Biochemist: Our target is a GrpB family protein: MKDSHTILVPYQPSWSDKFEVEKDKLQKIFGDKVIAIEHIGSTSIPGLSSKPIIDIAVLIEKREDGDSFIKLLEEFVYSYDKLNSSGERHLFRKGNPTEFHLSIAYKDNGGFWERQILFRDYLRKHSNYRDEYQKLKEGLLQTDPTGKGSYVGGKTEFVNRVLALAEIEKMGK

The starting design is a 67-residue minibinder: DEEEEEEFEEALELIADMTFEEIADYLDYLENNGELNLYMSLADYLIDDEEFQDWYKKNVIIGSFGF

Folding the sequences together gives this model.
Amino acid sequence: MKDSHTILVPYQPSWSDKFEVEKDKLQKIFGDKVIAIEHIGSTSIPGLSSKPIIDIAVLIEKREDGDSFIKLLEEFVYSYDKLNSSGERHLFRKGNPTEFHLSIAYKDNGGFWERQILFRDYLRKHSNYRDEYQKLKEGLLQTDPTGKGSYVGGKTEFVNRVLALAEIEKMGK
Amino acid sequence: DEEEEEEFEEALELIADMTFEEIADYLDYLENNGELNLYMSLADYLIDDEEFQDWYKKNVIIGSFGF
């Protein structure tokens, strides 16, 4: 295995443009089944450094329809990632190195869509938690600059805490 | 094809000595470094590992995409 480092890059406004171009393509692929298409993940949060991977969620009504898009999306160079898929989403990757993560999410089998929107919107609104997340990610890479053993798993506690805070805020005062 | 099979076999030997956390980070490394074919092969292999799957869903799924 080569010595290599995962690198976070500063937020780039062009990430929003890249999302919009891909969204237009996805709208055509999914057609009238699309309820919504959203830019999610770290690249959707201005002021947050991240890997330059554009995360996209496409919301459709029925989980049972999701399997029919696997073959179709492969024609558009999306690779289905079953390991990271669940009842709440089908995950696809595009680009090598990866440029896009695409998630199909479902109204009739929710959870994933709601958590992604809630997390994004909370960090867009609350710069103190956004800055904390950036420091966490930087710290995880600094502790293990090769990326071995801690980066992917070390974010989970923070994410869960933000989701809990966001749920409280959503409920109001 | 024969080279891809050798890479996959070497990767299997590597992950046999790794913790689950190290395996998850190795998968992330592969995706970020242009090794998508190897990533996908390992991901397909790991689907059938119940212990890894149980750990992975609890510890990684929320944190690995878009967060």

How does it sit?

Structural biologist: Every structure and binding outcome here is computed, not measured. The binder's second helix forms salt bridges with target K51 and R93, its third and fourth helices gather around target L83 and N84, and its tail reaches target F119 and V159. We compare each candidate with the reference, meaning the best design so far.

Biochemist: Binder A43, in helix 3, rests on target L83. Does A43R bring stronger binding?

Structural biologist: No, predicted binding weakens. Arginine pairs with target D81 but lies near target R93, so repulsion may outweigh the new salt bridge.

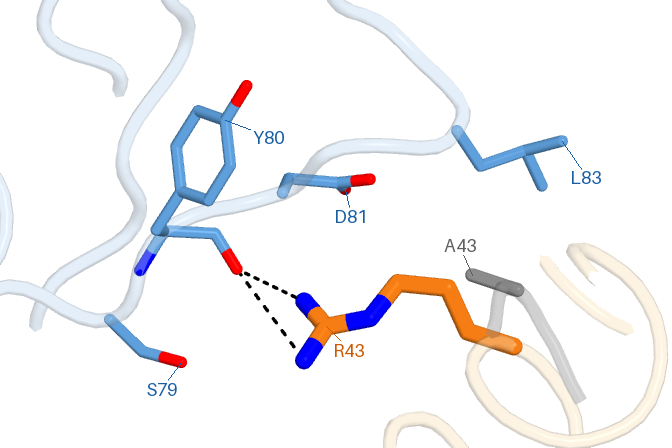
A43R near target D81 and L83, with the old side chain gray, the new one orange and target residues blue. Dashes in these pictures mark polar contacts in a single prediction; the text goes by what most predictions agree on, which may be fewer bonds.

Biochemist: Binder M40 contacts target S79, Q53 grazes target L83, and F65 nestles against target N84, L91, R93 and H101. How would you describe the impact of M40Y, Q53F and F65G?

Structural biologist: Strongly negative, most likely, and no reliable pose emerges. Losing the phenylalanine ring is a plausible cause, though the mutations can't be separated.

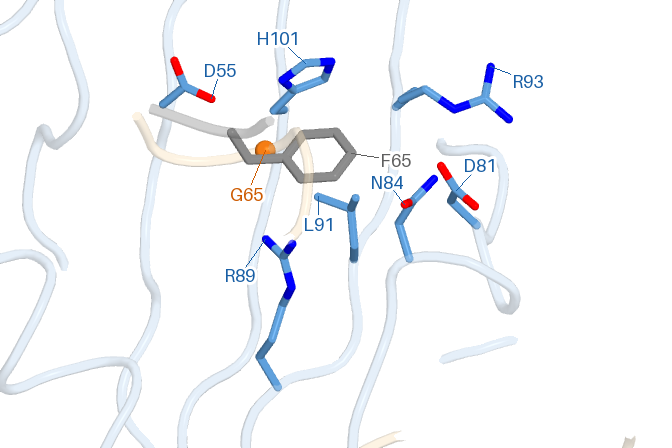
F65G near target N84, L91, R93 and H101.

Biochemist: Binder D28 pairs with target K51, A43 meets target L83, and Y56 hydrogen-bonds to target N84. What is expected from D28M, A43Y and Y56T?

Structural biologist: Probably much diminished binding, with the binder's placement uncertain. Lost charge pairing, lost aromatic packing or crowding could each contribute.

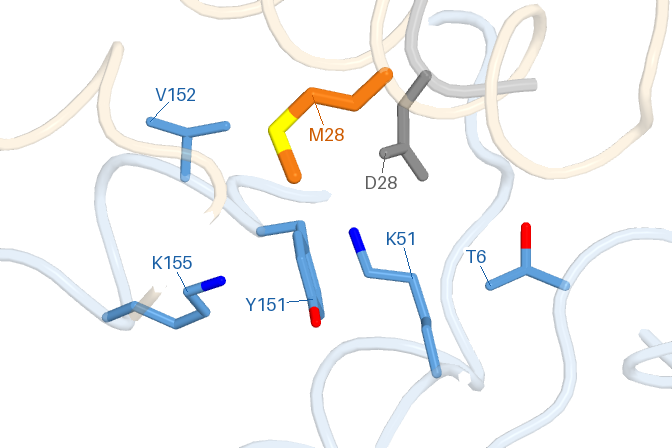
D28M near target K51 and V152.

Biochemist: S64, in the binder's tail, brushes target N84 and V152. Does S64T retain, exceed or fall short of the reference's binding?

Structural biologist: It retains it, by prediction. Threonine only skims target V152 and K155, so its extra methyl apparently adds little. We keep serine.

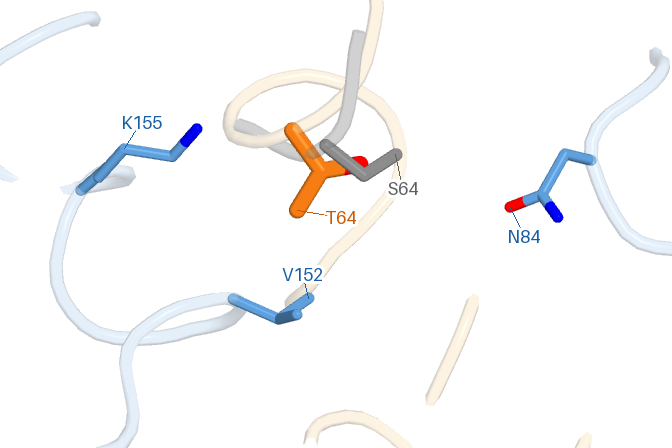
S64T near target N84, V152 and K155.

Biochemist: Binder D25 touches target S150, E31 pairs with target R93, and I47 lies against target K82 and L83. Is the candidate with D25Y, E31Q and I47L better, worse or equivalent?

Structural biologist: Far worse in the predictions, with no dependable pose. Neutralizing E31 may matter, but so may either accompanying mutation.

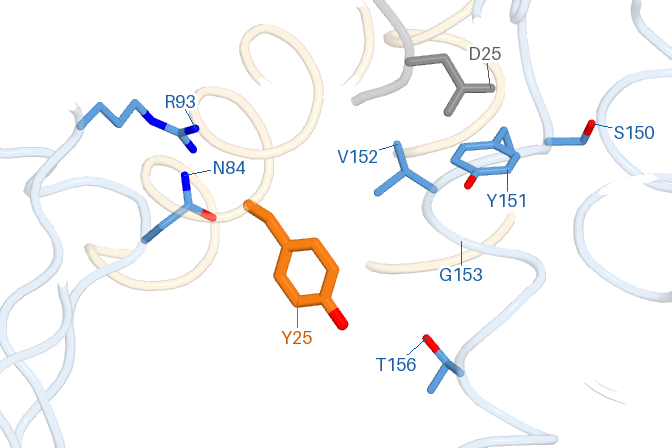
D25Y overlaid on the reference pose, near target S150, Y151 and V152.

Biochemist: Gain, loss or no change from D25N alone, at that same contact with target S150?

Structural biologist: A predicted gain. Asparagine hydrogen-bonds to the target backbone at G147, S150 and V152. Its amide can donate hydrogen bonds, unlike charged aspartate, which probably suits this loop. This candidate becomes the reference.

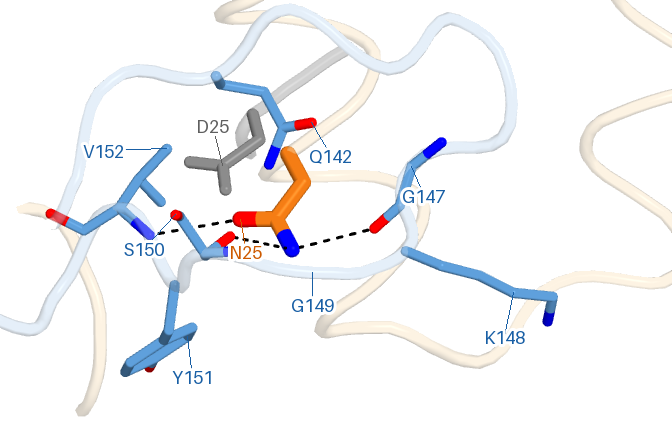
D25N near target G147, S150 and V152.

Biochemist: Binder Y29 now lies along target T143, D144 and P145, while the binder backbone at G34 and L36 hydrogen-bonds to target N96. Do Y29V, G34S and L36K strengthen binding?

Structural biologist: No, modelled binding weakens. Serine and lysine both touch target N96, and lysine hydrogen-bonds to target S79, but valine merely grazes target T6. Losing tyrosine's broad surface may be part of the cost.

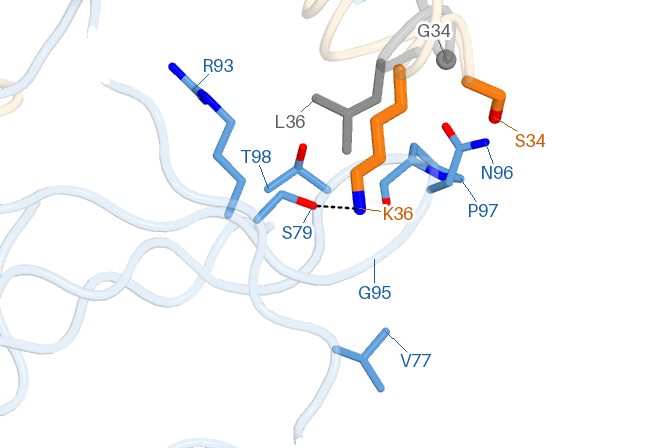
L36K and G34S near target S79, R93 and N96.

Biochemist: Binder L36 also leans on target N96. What is the impact of L36E?

Structural biologist: Positive, most likely. Glutamate stays against N96, forms a salt bridge with target R93 and hydrogen-bonds to target T98. Binder E31 gives up T98 but gains a salt bridge with target K51. A second acid seems to let the binder engage both basic residues. L36E joins D25N in the reference.

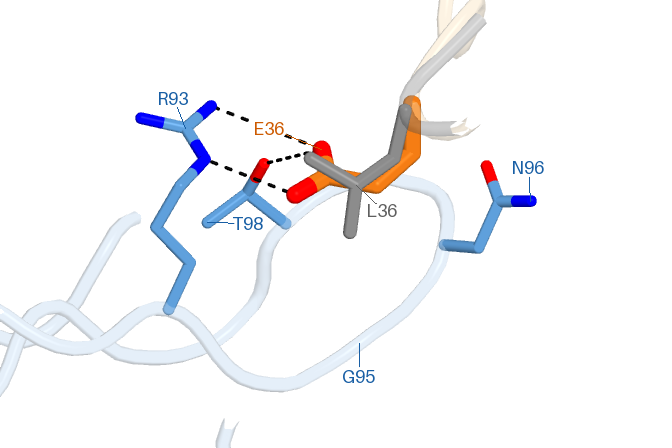
L36E near target R93, N96 and T98.

Biochemist: Alongside those E36 contacts, binder N32 hydrogen-bonds to target K51 and Q142, and binder Y56 to target N84. What should we expect from N32A, E36D and Y56L?

Structural biologist: Probably greatly diminished binding. Aspartate keeps the salt bridge and leucine still touches target L83, but the hydrogen bonds from all three positions disappear. Preserving charge alone seems insufficient.

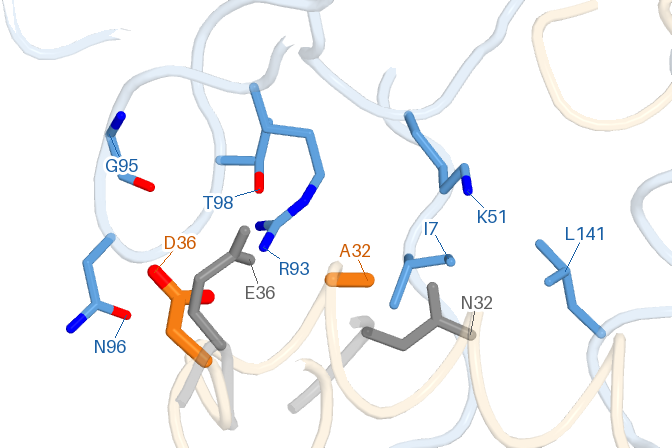
E36D and N32A near target K51, R93 and T98.

Biochemist: Binder A43 still rests on target L83. With E36 present, does A43R match, exceed or fall short of the reference?

Structural biologist: Its computed binding falls far short. Arginine again pairs with target D81 close to target R93, and now the salt bridges from binder E36 to target R93 and binder E31 to target K51 vanish. It apparently disrupts a more valuable network.

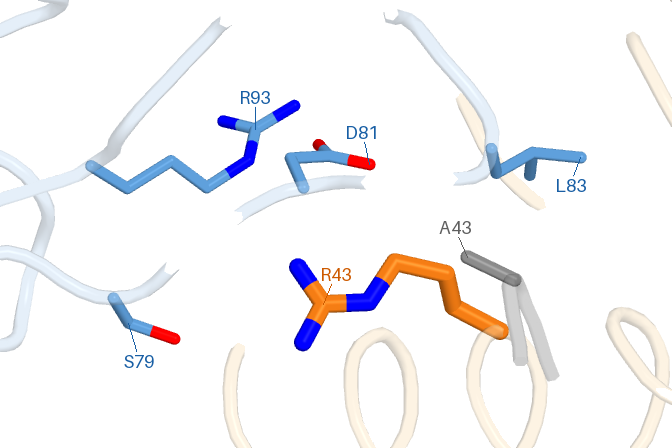
A43R near target D81, L83 and R93.

Biochemist: Binder A24, in helix 2, hardly reaches target V152. Is A24I better, worse or equivalent?

Structural biologist: Worse, by prediction. Isoleucine settles against V152, but binder F52 and Y56 lose packing against target L83 and N84, respectively. The added bulk may unseat helix 4.

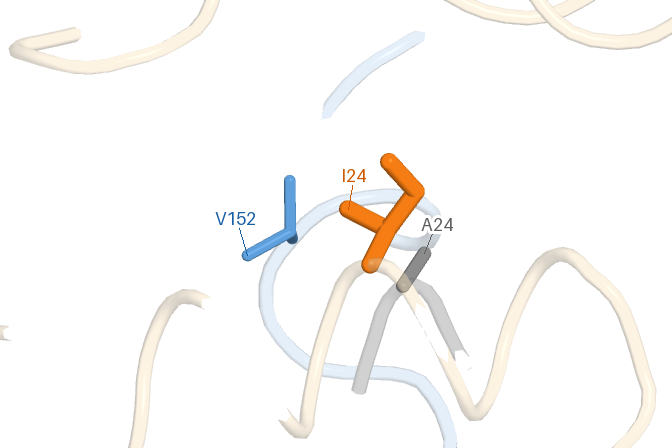
A24I near target V152.

Biochemist: Binder I61, in helix 4, contacts target N84. Gain, loss or no change from I61L?

Structural biologist: Essentially no predicted change. The similarly sized leucine keeps that contact, which may explain the tolerance. The reference retains isoleucine.

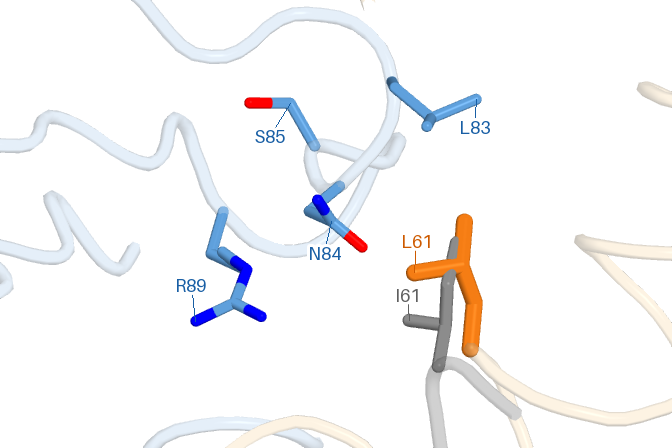
I61L near target L83, N84 and R89.

Biochemist: Binder E22, in helix 2, touches target G147 and pairs with target K148. Does E22Y bring stronger binding?

Structural biologist: No, predicted binding weakens sharply, and the binder can't be placed reliably. Since this mutation comes alone, it suggests that the salt bridge is an important anchor.

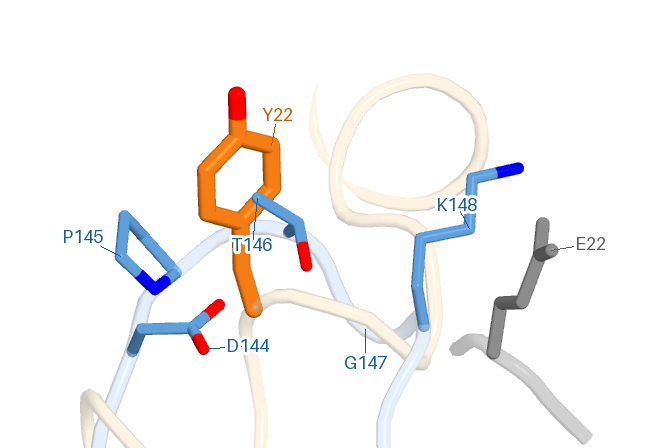
E22Y overlaid on the reference pose, near target G147 and K148.

Biochemist: Binder M18 touches target T146, E31 bridges target K51 and R93, and V60 meets target Y151. How would you describe the impact of M18W, E31K and V60M?

Structural biologist: Very negative, most likely. The binder shifts, putting tryptophan against target K148, lysine against target R93 and methionine against target V152 and G153. Reversing a charge between two basic residues looks costly, although that mutation isn't isolated.

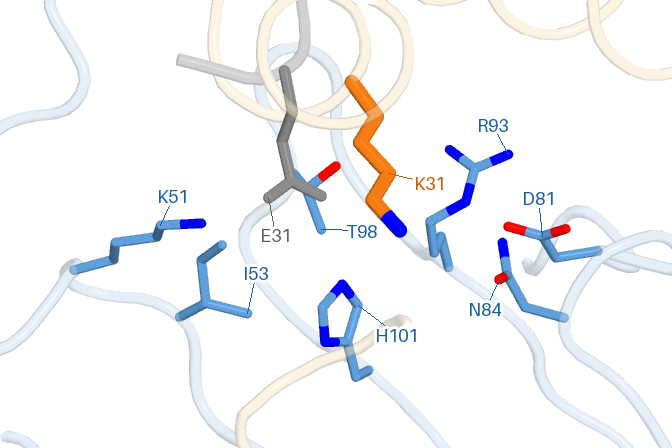
E31K near target K51, R93 and T98.

Biochemist: Binder N33 grazes target M1 and K2, D48 has no consistent partner, and Q53 brushes target L83. What is the expected outcome of N33V, D48E and Q53S?

Structural biologist: Probably improved binding, so all three enter the reference. The new side chains still make little or no contact. Elsewhere, binder S64 gains packing against target K155 and T156, and binder F65 trades target H101 for R89. The mutations' own contacts don't explain the improvement, and none can be credited individually.

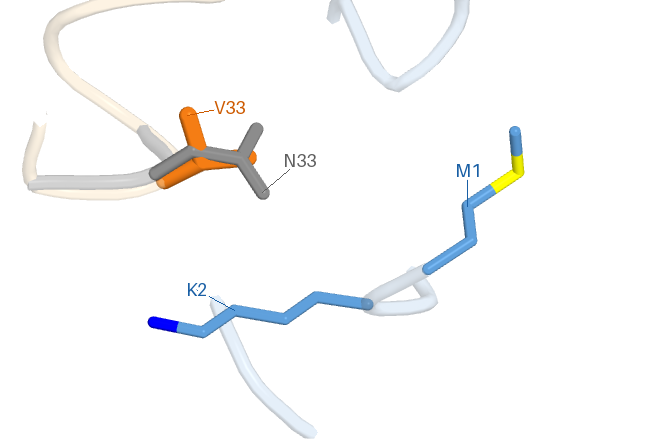
N33V near target M1 and K2.

Biochemist: Binder Y29 covers target Q142 through P145. Does Y29L retain, exceed or fall short of the reference's binding?

Structural biologist: It is predicted to fall short. Leucine only brushes target P145. As with the earlier valine, a smaller aliphatic side chain seems unable to span the loop as the ring does.

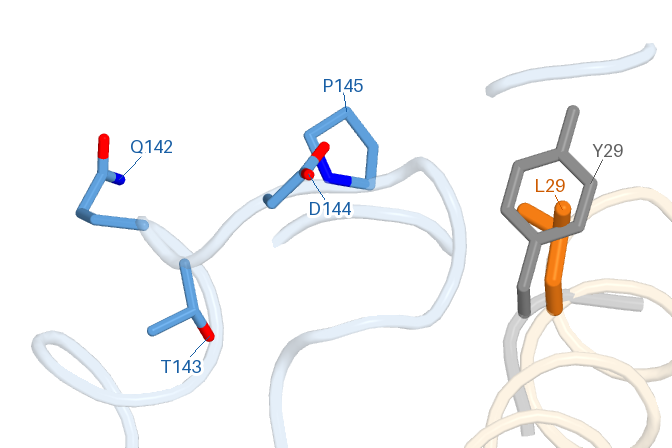
Y29L near target Q142, T143, D144 and P145.

Biochemist: Which design is best overall?

Structural biologist: The one carrying D25N, N33V, L36E, D48E and Q53S. Its interface is confidently modelled, and its predicted binding is far better than the starting design's: DEEEEEEFEEALELIADMTFEEIANYLDYLENVGEENLYMSLADYLIEDEEFSDWYKKNVIIGSFGF

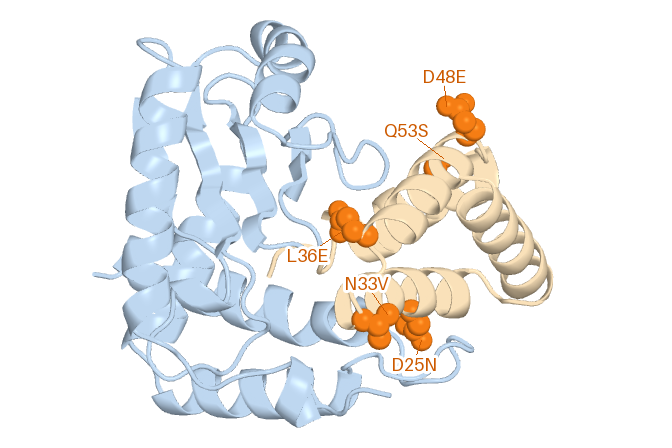
The whole final complex, with the target pale blue, the binder pale orange and side chains that differ from the start as orange spheres.

Biochemist: So what does this target want from a binder?

Structural biologist: The predictions favor acids facing its basic residues: binder E22 at target K148, and binder E36 at target R93. Along the target stretch from Q142 to V152, they favor a hydrogen-bonding amide at binder position 25 and tyrosine's broad ring at 29. Single mutations support all four choices.

Binder D28, E31 and N32 extend the polar network around target K51. Binder Y39, I47, F52 and Y56 supply aromatic and aliphatic contacts around target L83 and N84, while the tail's F65 and F67 reach target L91 and F119, respectively. These look worth preserving, though the evidence comes only from modelled contacts and combined mutations.

The predictions also favor keeping binder positions 24 and 43 small, and tolerate conservative swaps at 61 and 64. They argue against removing the anchoring acids, trimming interface aromatics or placing positive charge beside target R93, even when that offers a new salt bridge.